Student: The target is an ApeI dehydratase-like domain-containing protein from Vibrio, possibly just one domain of it: MVRQLPQIKSIELVNNKAVITLYIQPELKYFSGHFEHFPILPGVAQLDWAIYYASEYFKQSFQLSGMDLIKYQQPVKPGALLTLELLWLSDKNKLQFHYFDHECTYSKGKVKLR

The starting design is a 67-residue minibinder: MSEKVEKFRRAFEKVFRRQKDVFKRQGFGDEFIDRLLELMELMKKQLDKDIENGELTEEEAILILAL

In silico complex, binder last:
Amino acid sequence: MVRQLPQIKSIELVNNKAVITLYIQPELKYFSGHFEHFPILPGVAQLDWAIYYASEYFKQSFQLSGMDLIKYQQPVKPGALLTLELLWLSDKNKLQFHYFDHECTYSKGKVKLR
Amino acid sequence: MSEKVEKFRRAFEKVFRRQKDVFKRQGFGDEFIDRLLELMELMKKQLDKDIENGELTEEEAILILAL
Repeated sequence: MVRQLPQIKSIELVNNKAVITLYIQPELKYFSGHFEHFPILPGVAQLDWAIYYASEYFKQSFQLSGMDLIKYQQPVKPGALLTLELLWLSDKNKLQFHYFDHECTYSKGKVKLR
Repeated sequence: MSEKVEKFRRAFEKVFRRQKDVFKRQGFGDEFIDRLLELMELMKKQLDKDIENGELTEEEAILILAL
């Protein structure tokens, strides 16, 4: 089995910015055993999705080569409806990602892509 | 290297092994698991720096990786 993805509810792509509304369906295998009675989306899956969508929407084959910042502030639970904001800083080869809703930030980071 | 970074690295090895096993049980293929584990190693490298610089405690860094 390869990467599983959330359901895209909408996407707005302008220049080097993507704003993606995501439904984090409870059926995602990432929740199984992570953790019993406290299902949460692994932080590494959030990072993987950010890089994957950046590659898709900015039409480049990105590979992570480093990071400047990574913050995980709130767990992402099954059934969450949230926004992924991607900003590609092409002059610096860096991607900013931000998972949030109108109440809180779940995670954010700035990573170096090659 | 500080005692805080050493404590974090020992905890990371445990989290890393457990996460690998969890991904296998979730049914992900070996190539994709290897990609996710590579991302975890890069996260660890940045978290090492954050602990050394006083930006995070080792306990906070462990939580970031474990969650």

How does it sit?

Tutor: The structures and outcomes here all come from prediction, with no binding measured. The binder's second helix lies across target Val44, Leu47, Asp48, Leu64 and Met67. Its first helix and the following loop meet the target's N-terminus and Lys29 to His34, while its C-terminal end reaches target Ile40, Gly43 and Tyr72. Each mutant is built on and compared with the reference, the best design so far.

Student: Binder Phe32 rests against target Val2, Arg3 and Asp48, and binder Leu67 against target Ile40, with a backbone hydrogen bond to Gly43. Do F32K and L67K together tend to improve or spoil binding?

Tutor: They are predicted to spoil it. Lys67 keeps the old contacts. Lys32 forms a salt bridge with target Asp48 but leaves Val2 and Arg3, and the binder's loop loses contacts with the target's N-terminus. Neither swap can be blamed separately.

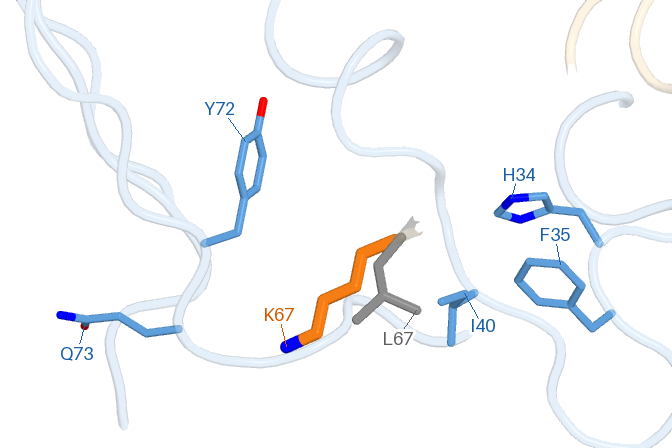
L67K near target Ile40 and Tyr72, with the old side chain gray, the new one orange and target residues blue. Dashes in these pictures mark polar contacts in a single prediction; the text counts only contacts that most of the models share.

Student: Binder Met43 touches target Val44, Leu47, Met67 and Tyr72. Is M43H a stronger binder?

Tutor: No, it is predicted to bind about as well. Histidine gives up target Val44 and Leu47 but hydrogen-bonds to the Ile70 backbone, perhaps an even trade.

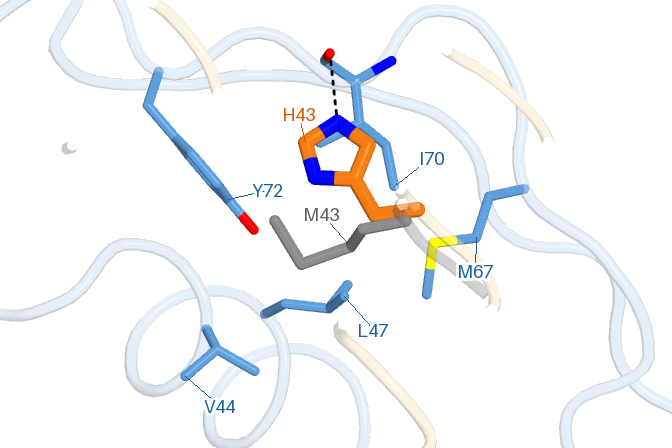
M43H with target Val44, Leu47, Met67, Ile70 and Tyr72.

Student: Binder Gln26 hydrogen-bonds to the backbone of target Lys29, Tyr30 and Ser32, and binder Gly29 to that of target Met1. With Q26D and G29D, is binding tighter than the reference's?

Tutor: No, predicted binding is far weaker. The aspartates bond to the backbone of target Gly33 and Val2 instead. Aspartate is shorter than glutamine and lacks its donor group, a plausible cause, though G29D may contribute.

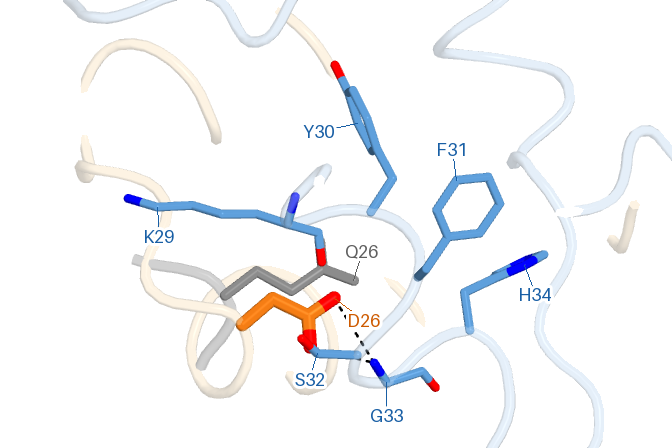
Q26D beside target Lys29 through His34.

Student: Binder Met40 leans on target Val44. Would you class M40A as affinity-enhancing, affinity-reducing or neutral?

Tutor: Affinity-reducing, by prediction. Alanine hardly reaches target Val44, and binder Leu39 loses it too, so this hydrophobic spot probably needs more cover.

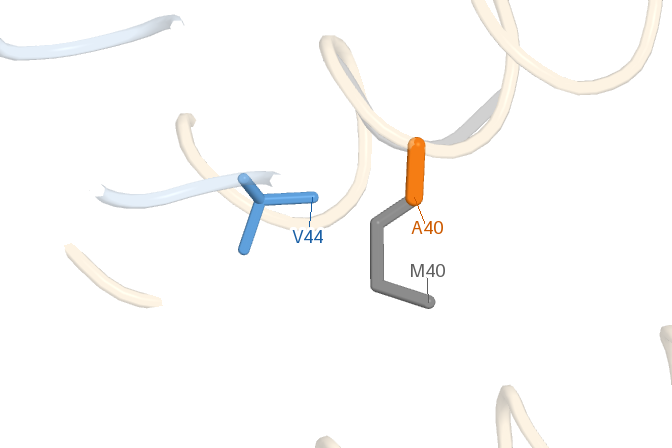
M40A opposite target Val44.

Student: Does Q26Y, replacing the glutamine bonded to the target's backbone, tend to improve or spoil binding?

Tutor: In the model, it spoils it. Tyrosine lies against target Ser32 and Gly33 without those hydrogen bonds, and its ring apparently cannot compensate.

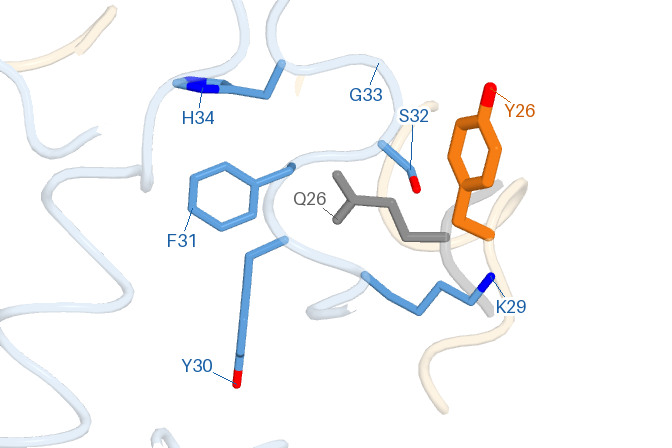
Q26Y alongside target Lys29 through His34.

Student: That glutamine also nestles against target Lys29, Tyr30 and Ser32. Is Q26I a stronger binder?

Tutor: No, it is predicted to be weaker. Isoleucine touches the same residues but cannot hydrogen-bond through its side chain, suggesting that the amide matters beyond filling space.

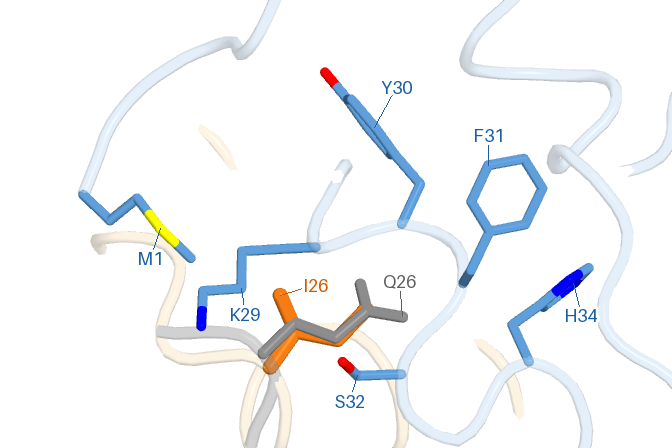
Q26I with target Lys29, Tyr30 and Ser32.

Student: Binder Gly27 shares a backbone hydrogen bond with target Met1, and binder Leu42 touches target Leu64. Does the mutant with G27A and L42Y bind more tightly?

Tutor: No, it is computed to be far weaker, and the model cannot place it with confidence. Tyrosine may be too bulky there, but there are no reliable contacts to judge from.

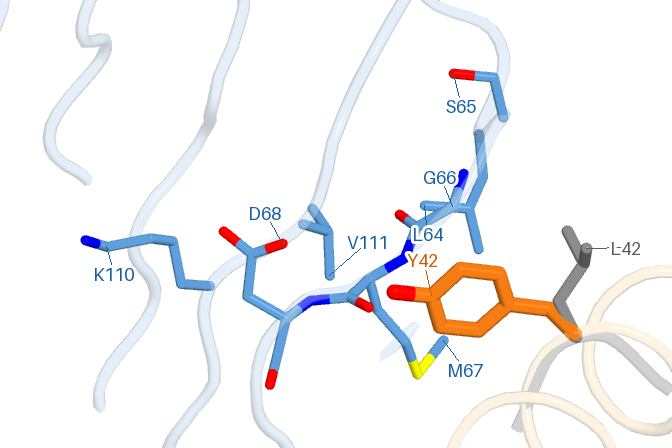
L42Y, laid onto the earlier design's pose, near target Leu64 through Asp68.

Student: How would you classify G27A alone, at that loop glycine bonded to target Met1?

Tutor: Affinity-reducing in the prediction. Alanine only grazes target Met1, without the bond; the turn may need glycine's backbone freedom. The loss is smaller than with both swaps, implying that L42Y adds harm.

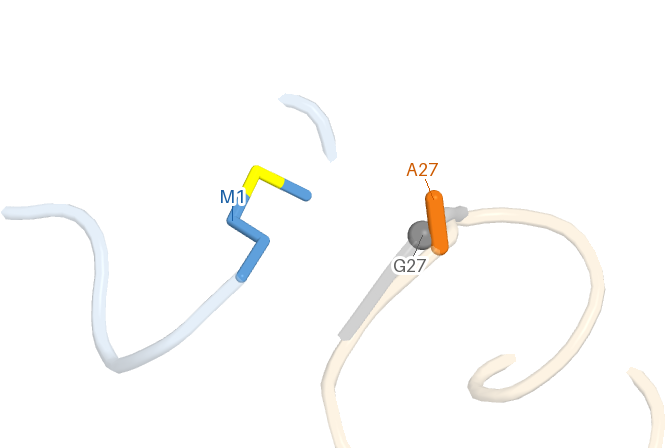
G27A next to target Met1.

Student: Binder Leu42 touches target Leu64, and binder Ile64 meets target Tyr72. Do L42V and I64Q tend to improve or spoil binding?

Tutor: They are predicted to improve it, and this mutant becomes the reference. Val42 fits against target Leu64, Gly66 and Met67. Gln64 touches target Lys71 and Tyr72 and hydrogen-bonds to the Tyr72 backbone. Binder Gln46 also gains a bond to the backbone of target Asp68. A compact side chain and an amide may both suit these strands, but their shares cannot be separated.

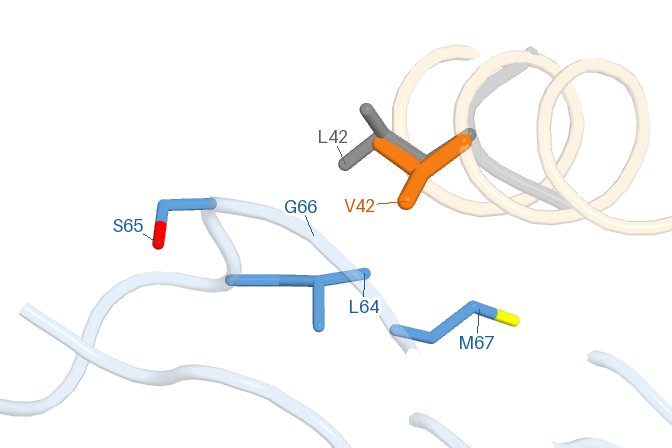
L42V against target Leu64, Ser65, Gly66 and Met67.

Student: Is F32Y, at the ring beside target Val2, Arg3 and Asp48, a stronger binder than this reference?

Tutor: No, predicted binding is about the same. Tyrosine keeps those contacts and hydrogen-bonds to target Tyr30 and Asp48. The new bonds may merely replace bonds to water.

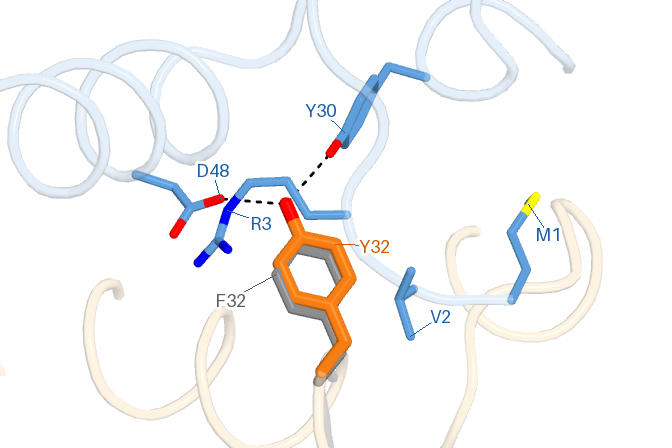
F32Y among target Val2, Arg3, Tyr30 and Asp48.

Student: Binder Leu67 now touches target Tyr72 and Pro75, still bonded to Gly43. Does L67M bind more tightly?

Tutor: No, modelled binding is essentially unchanged. Methionine, similarly sized and hydrophobic, reproduces those contacts.

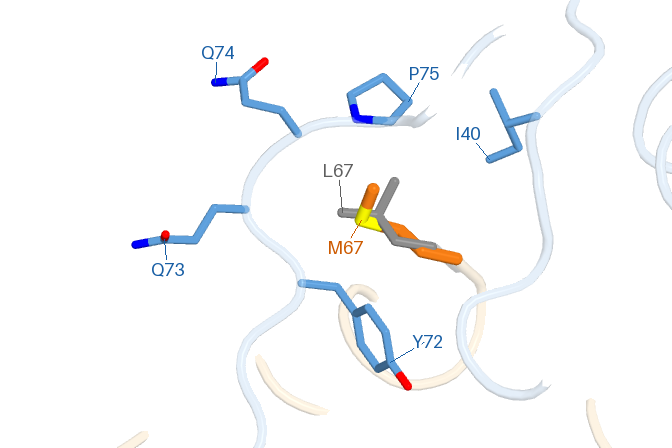
L67M near target Ile40 and Tyr72 through Pro75.

Student: Binder Phe32 sits by target Val2, Arg3 and Asp48, while binder Leu47 just brushes target Ile70. How would you classify F32H with L47F?

Tutor: Neutral, as predicted. His32 touches only target Met1, and the binder's loop loses N-terminal contacts, while Phe47 settles against target Ile70 and Tyr72. A loss and a gain may cancel.

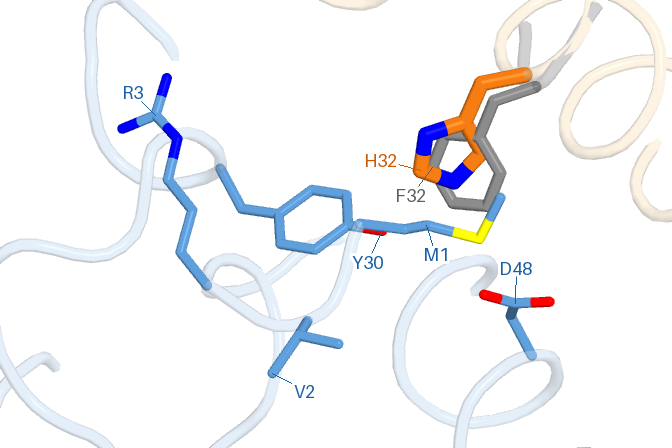
F32H with target Met1, Val2, Arg3, Tyr30 and Asp48.

Student: Binder Gln19 hydrogen-bonds to target His34. Does Q19K tend to improve or spoil binding?

Tutor: It seems to do neither in the model. Lysine keeps that bond, so either long polar side chain appears to serve.

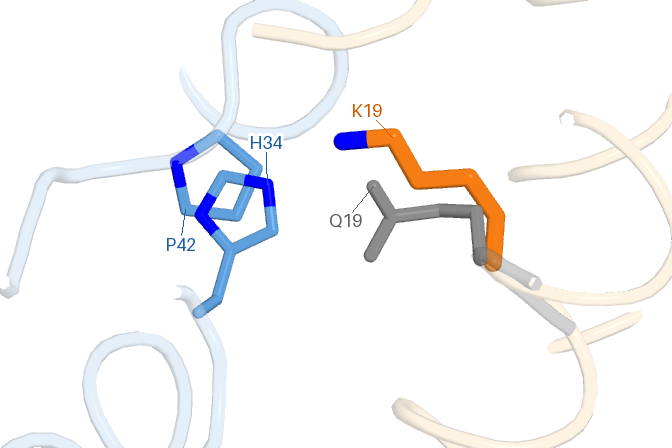
Q19K with target His34 and Pro42.

Student: Binder Val22, in the first helix, only skims target Ser32, Gly33 and His34. Is V22P a stronger binder?

Tutor: No, it is predicted to be far weaker. Proline makes no lasting target contact, and binder Gln19 loses its bond to target His34. Lacking a backbone NH, proline probably distorts the helix that positions its neighbours.

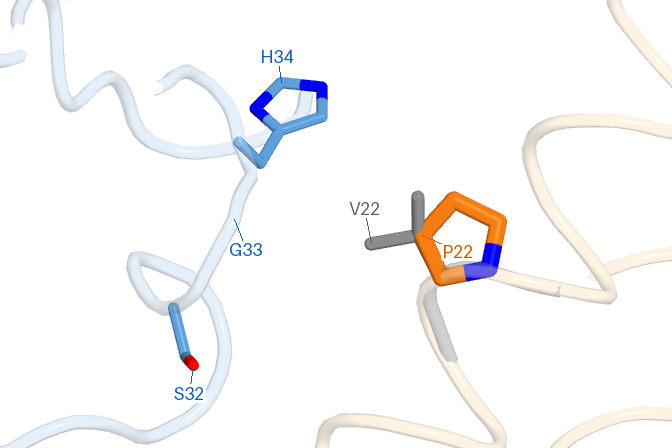
V22P facing target Ser32, Gly33 and His34.

Student: Binder Gln26 still bonds to the backbone of target Lys29, Tyr30 and Ser32. Does Q26M bind more tightly than the reference?

Tutor: No, computed binding is weaker. Methionine touches those residues and target His34, but the hydrogen bonds vanish, as does binder Gln19's. Similar length seems no substitute for the amide.

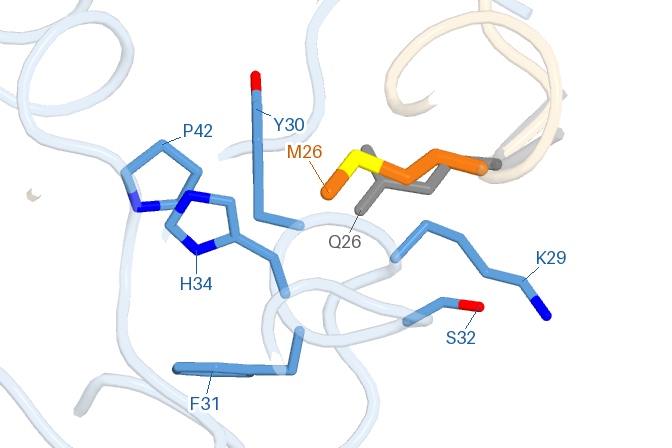
Q26M with target Lys29, Tyr30, Ser32 and His34.

Student: Binder Leu39 contacts target Val44, Leu47, Asp48 and Leu64. Binder Gln46 touches target Met67 and bonds to the Asp68 backbone. How would you classify L39V with Q46A?

Tutor: Affinity-reducing, in the model. Val39 no longer reaches target Asp48, Ala46 loses Asp68, and binder Met43 loses target Leu47. Shortening either side chain could be responsible.

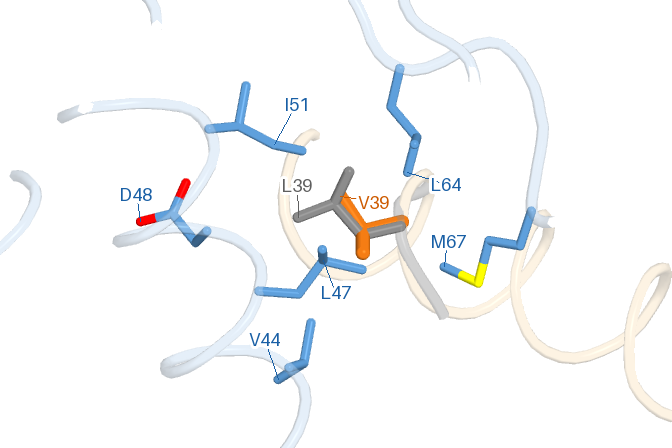
L39V among target Val44, Leu47, Asp48 and Leu64.

Student: Does L67F, replacing the leucine that touches target Tyr72 and Pro75 and bonds to Gly43, tend to improve or spoil binding?

Tutor: It is predicted to improve it, making this the new reference. Phenylalanine loses the backbone bond but spreads along target Tyr72, Gln73, Gln74 and Pro75. A broad ring probably covers this stretch better than leucine or methionine.

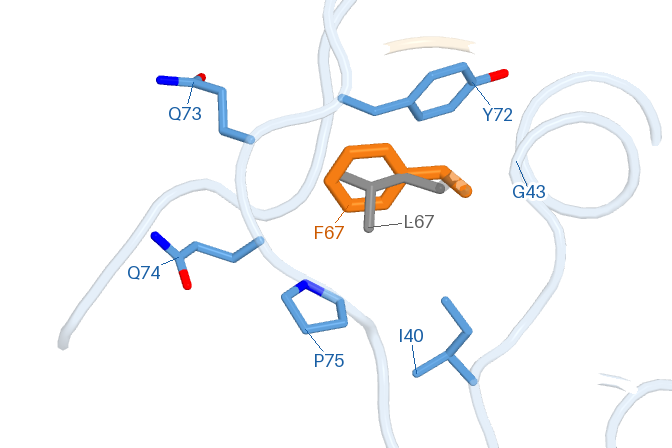
L67F with target Ile40, Gly43 and Tyr72 through Pro75.

Student: Binder Met43 touches target Leu47, Met67 and Tyr72. Is M43E a stronger binder?

Tutor: No, it is expected to bind about as well, so the reference stays. Glutamate keeps only target Met67, and the contacts don't explain why that costs so little.

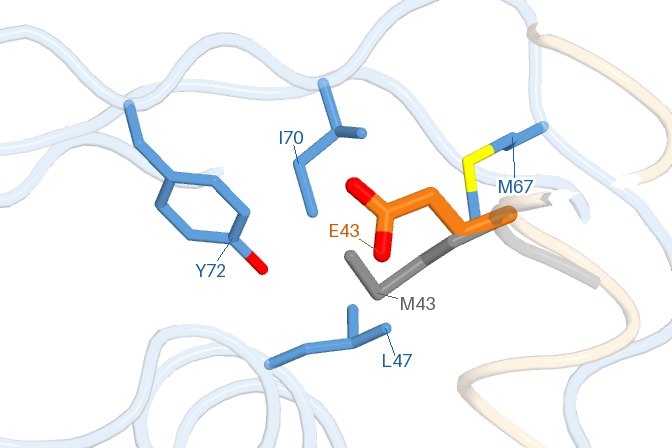
M43E with target Leu47, Met67, Ile70 and Tyr72.

Student: Which design comes out best overall?

Tutor: The one carrying L42V, I64Q and L67F, which is predicted to bind better than the start, with a confidently modelled interface: MSEKVEKFRRAFEKVFRRQKDVFKRQGFGDEFIDRLLELMEVMKKQLDKDIENGELTEEEAILQLAF

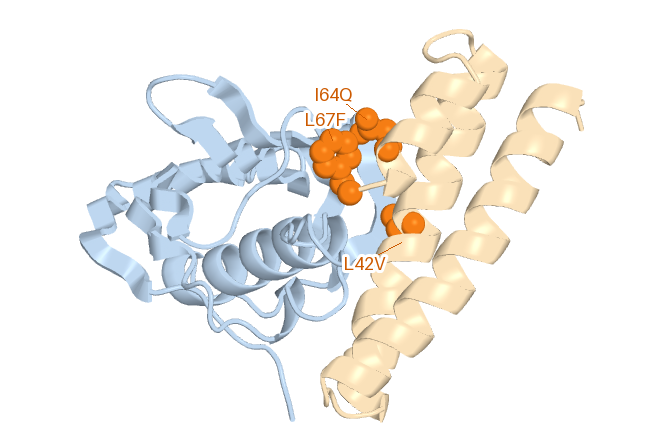
The final complex, with the target pale blue, the binder pale orange and side chains that differ from the start as orange spheres.

Student: What does this target want from a binder?

Tutor: The predictions favor amides that meet its backbone: binder Gln26 at target Lys29, Tyr30 and Ser32, and possibly binder Gln64 at Tyr72 and Gln46 at Asp68. They favor hydrophobic cover over target Val44 from binder Met40 and probably Leu39, and an aromatic ring at binder position 67 along target Tyr72 to Pro75. Compact Val42 appears to suit target Leu64, though its benefit is seen only alongside Gln64.

Binder position 43 tolerates histidine or glutamate, 19 accepts lysine, and 32 accepts tyrosine, without predicted gain. The predictions argue against replacing Gln26 or Gly27, trimming Met40 to alanine, putting proline in the first helix and, less certainly, placing a bulky ring at position 42.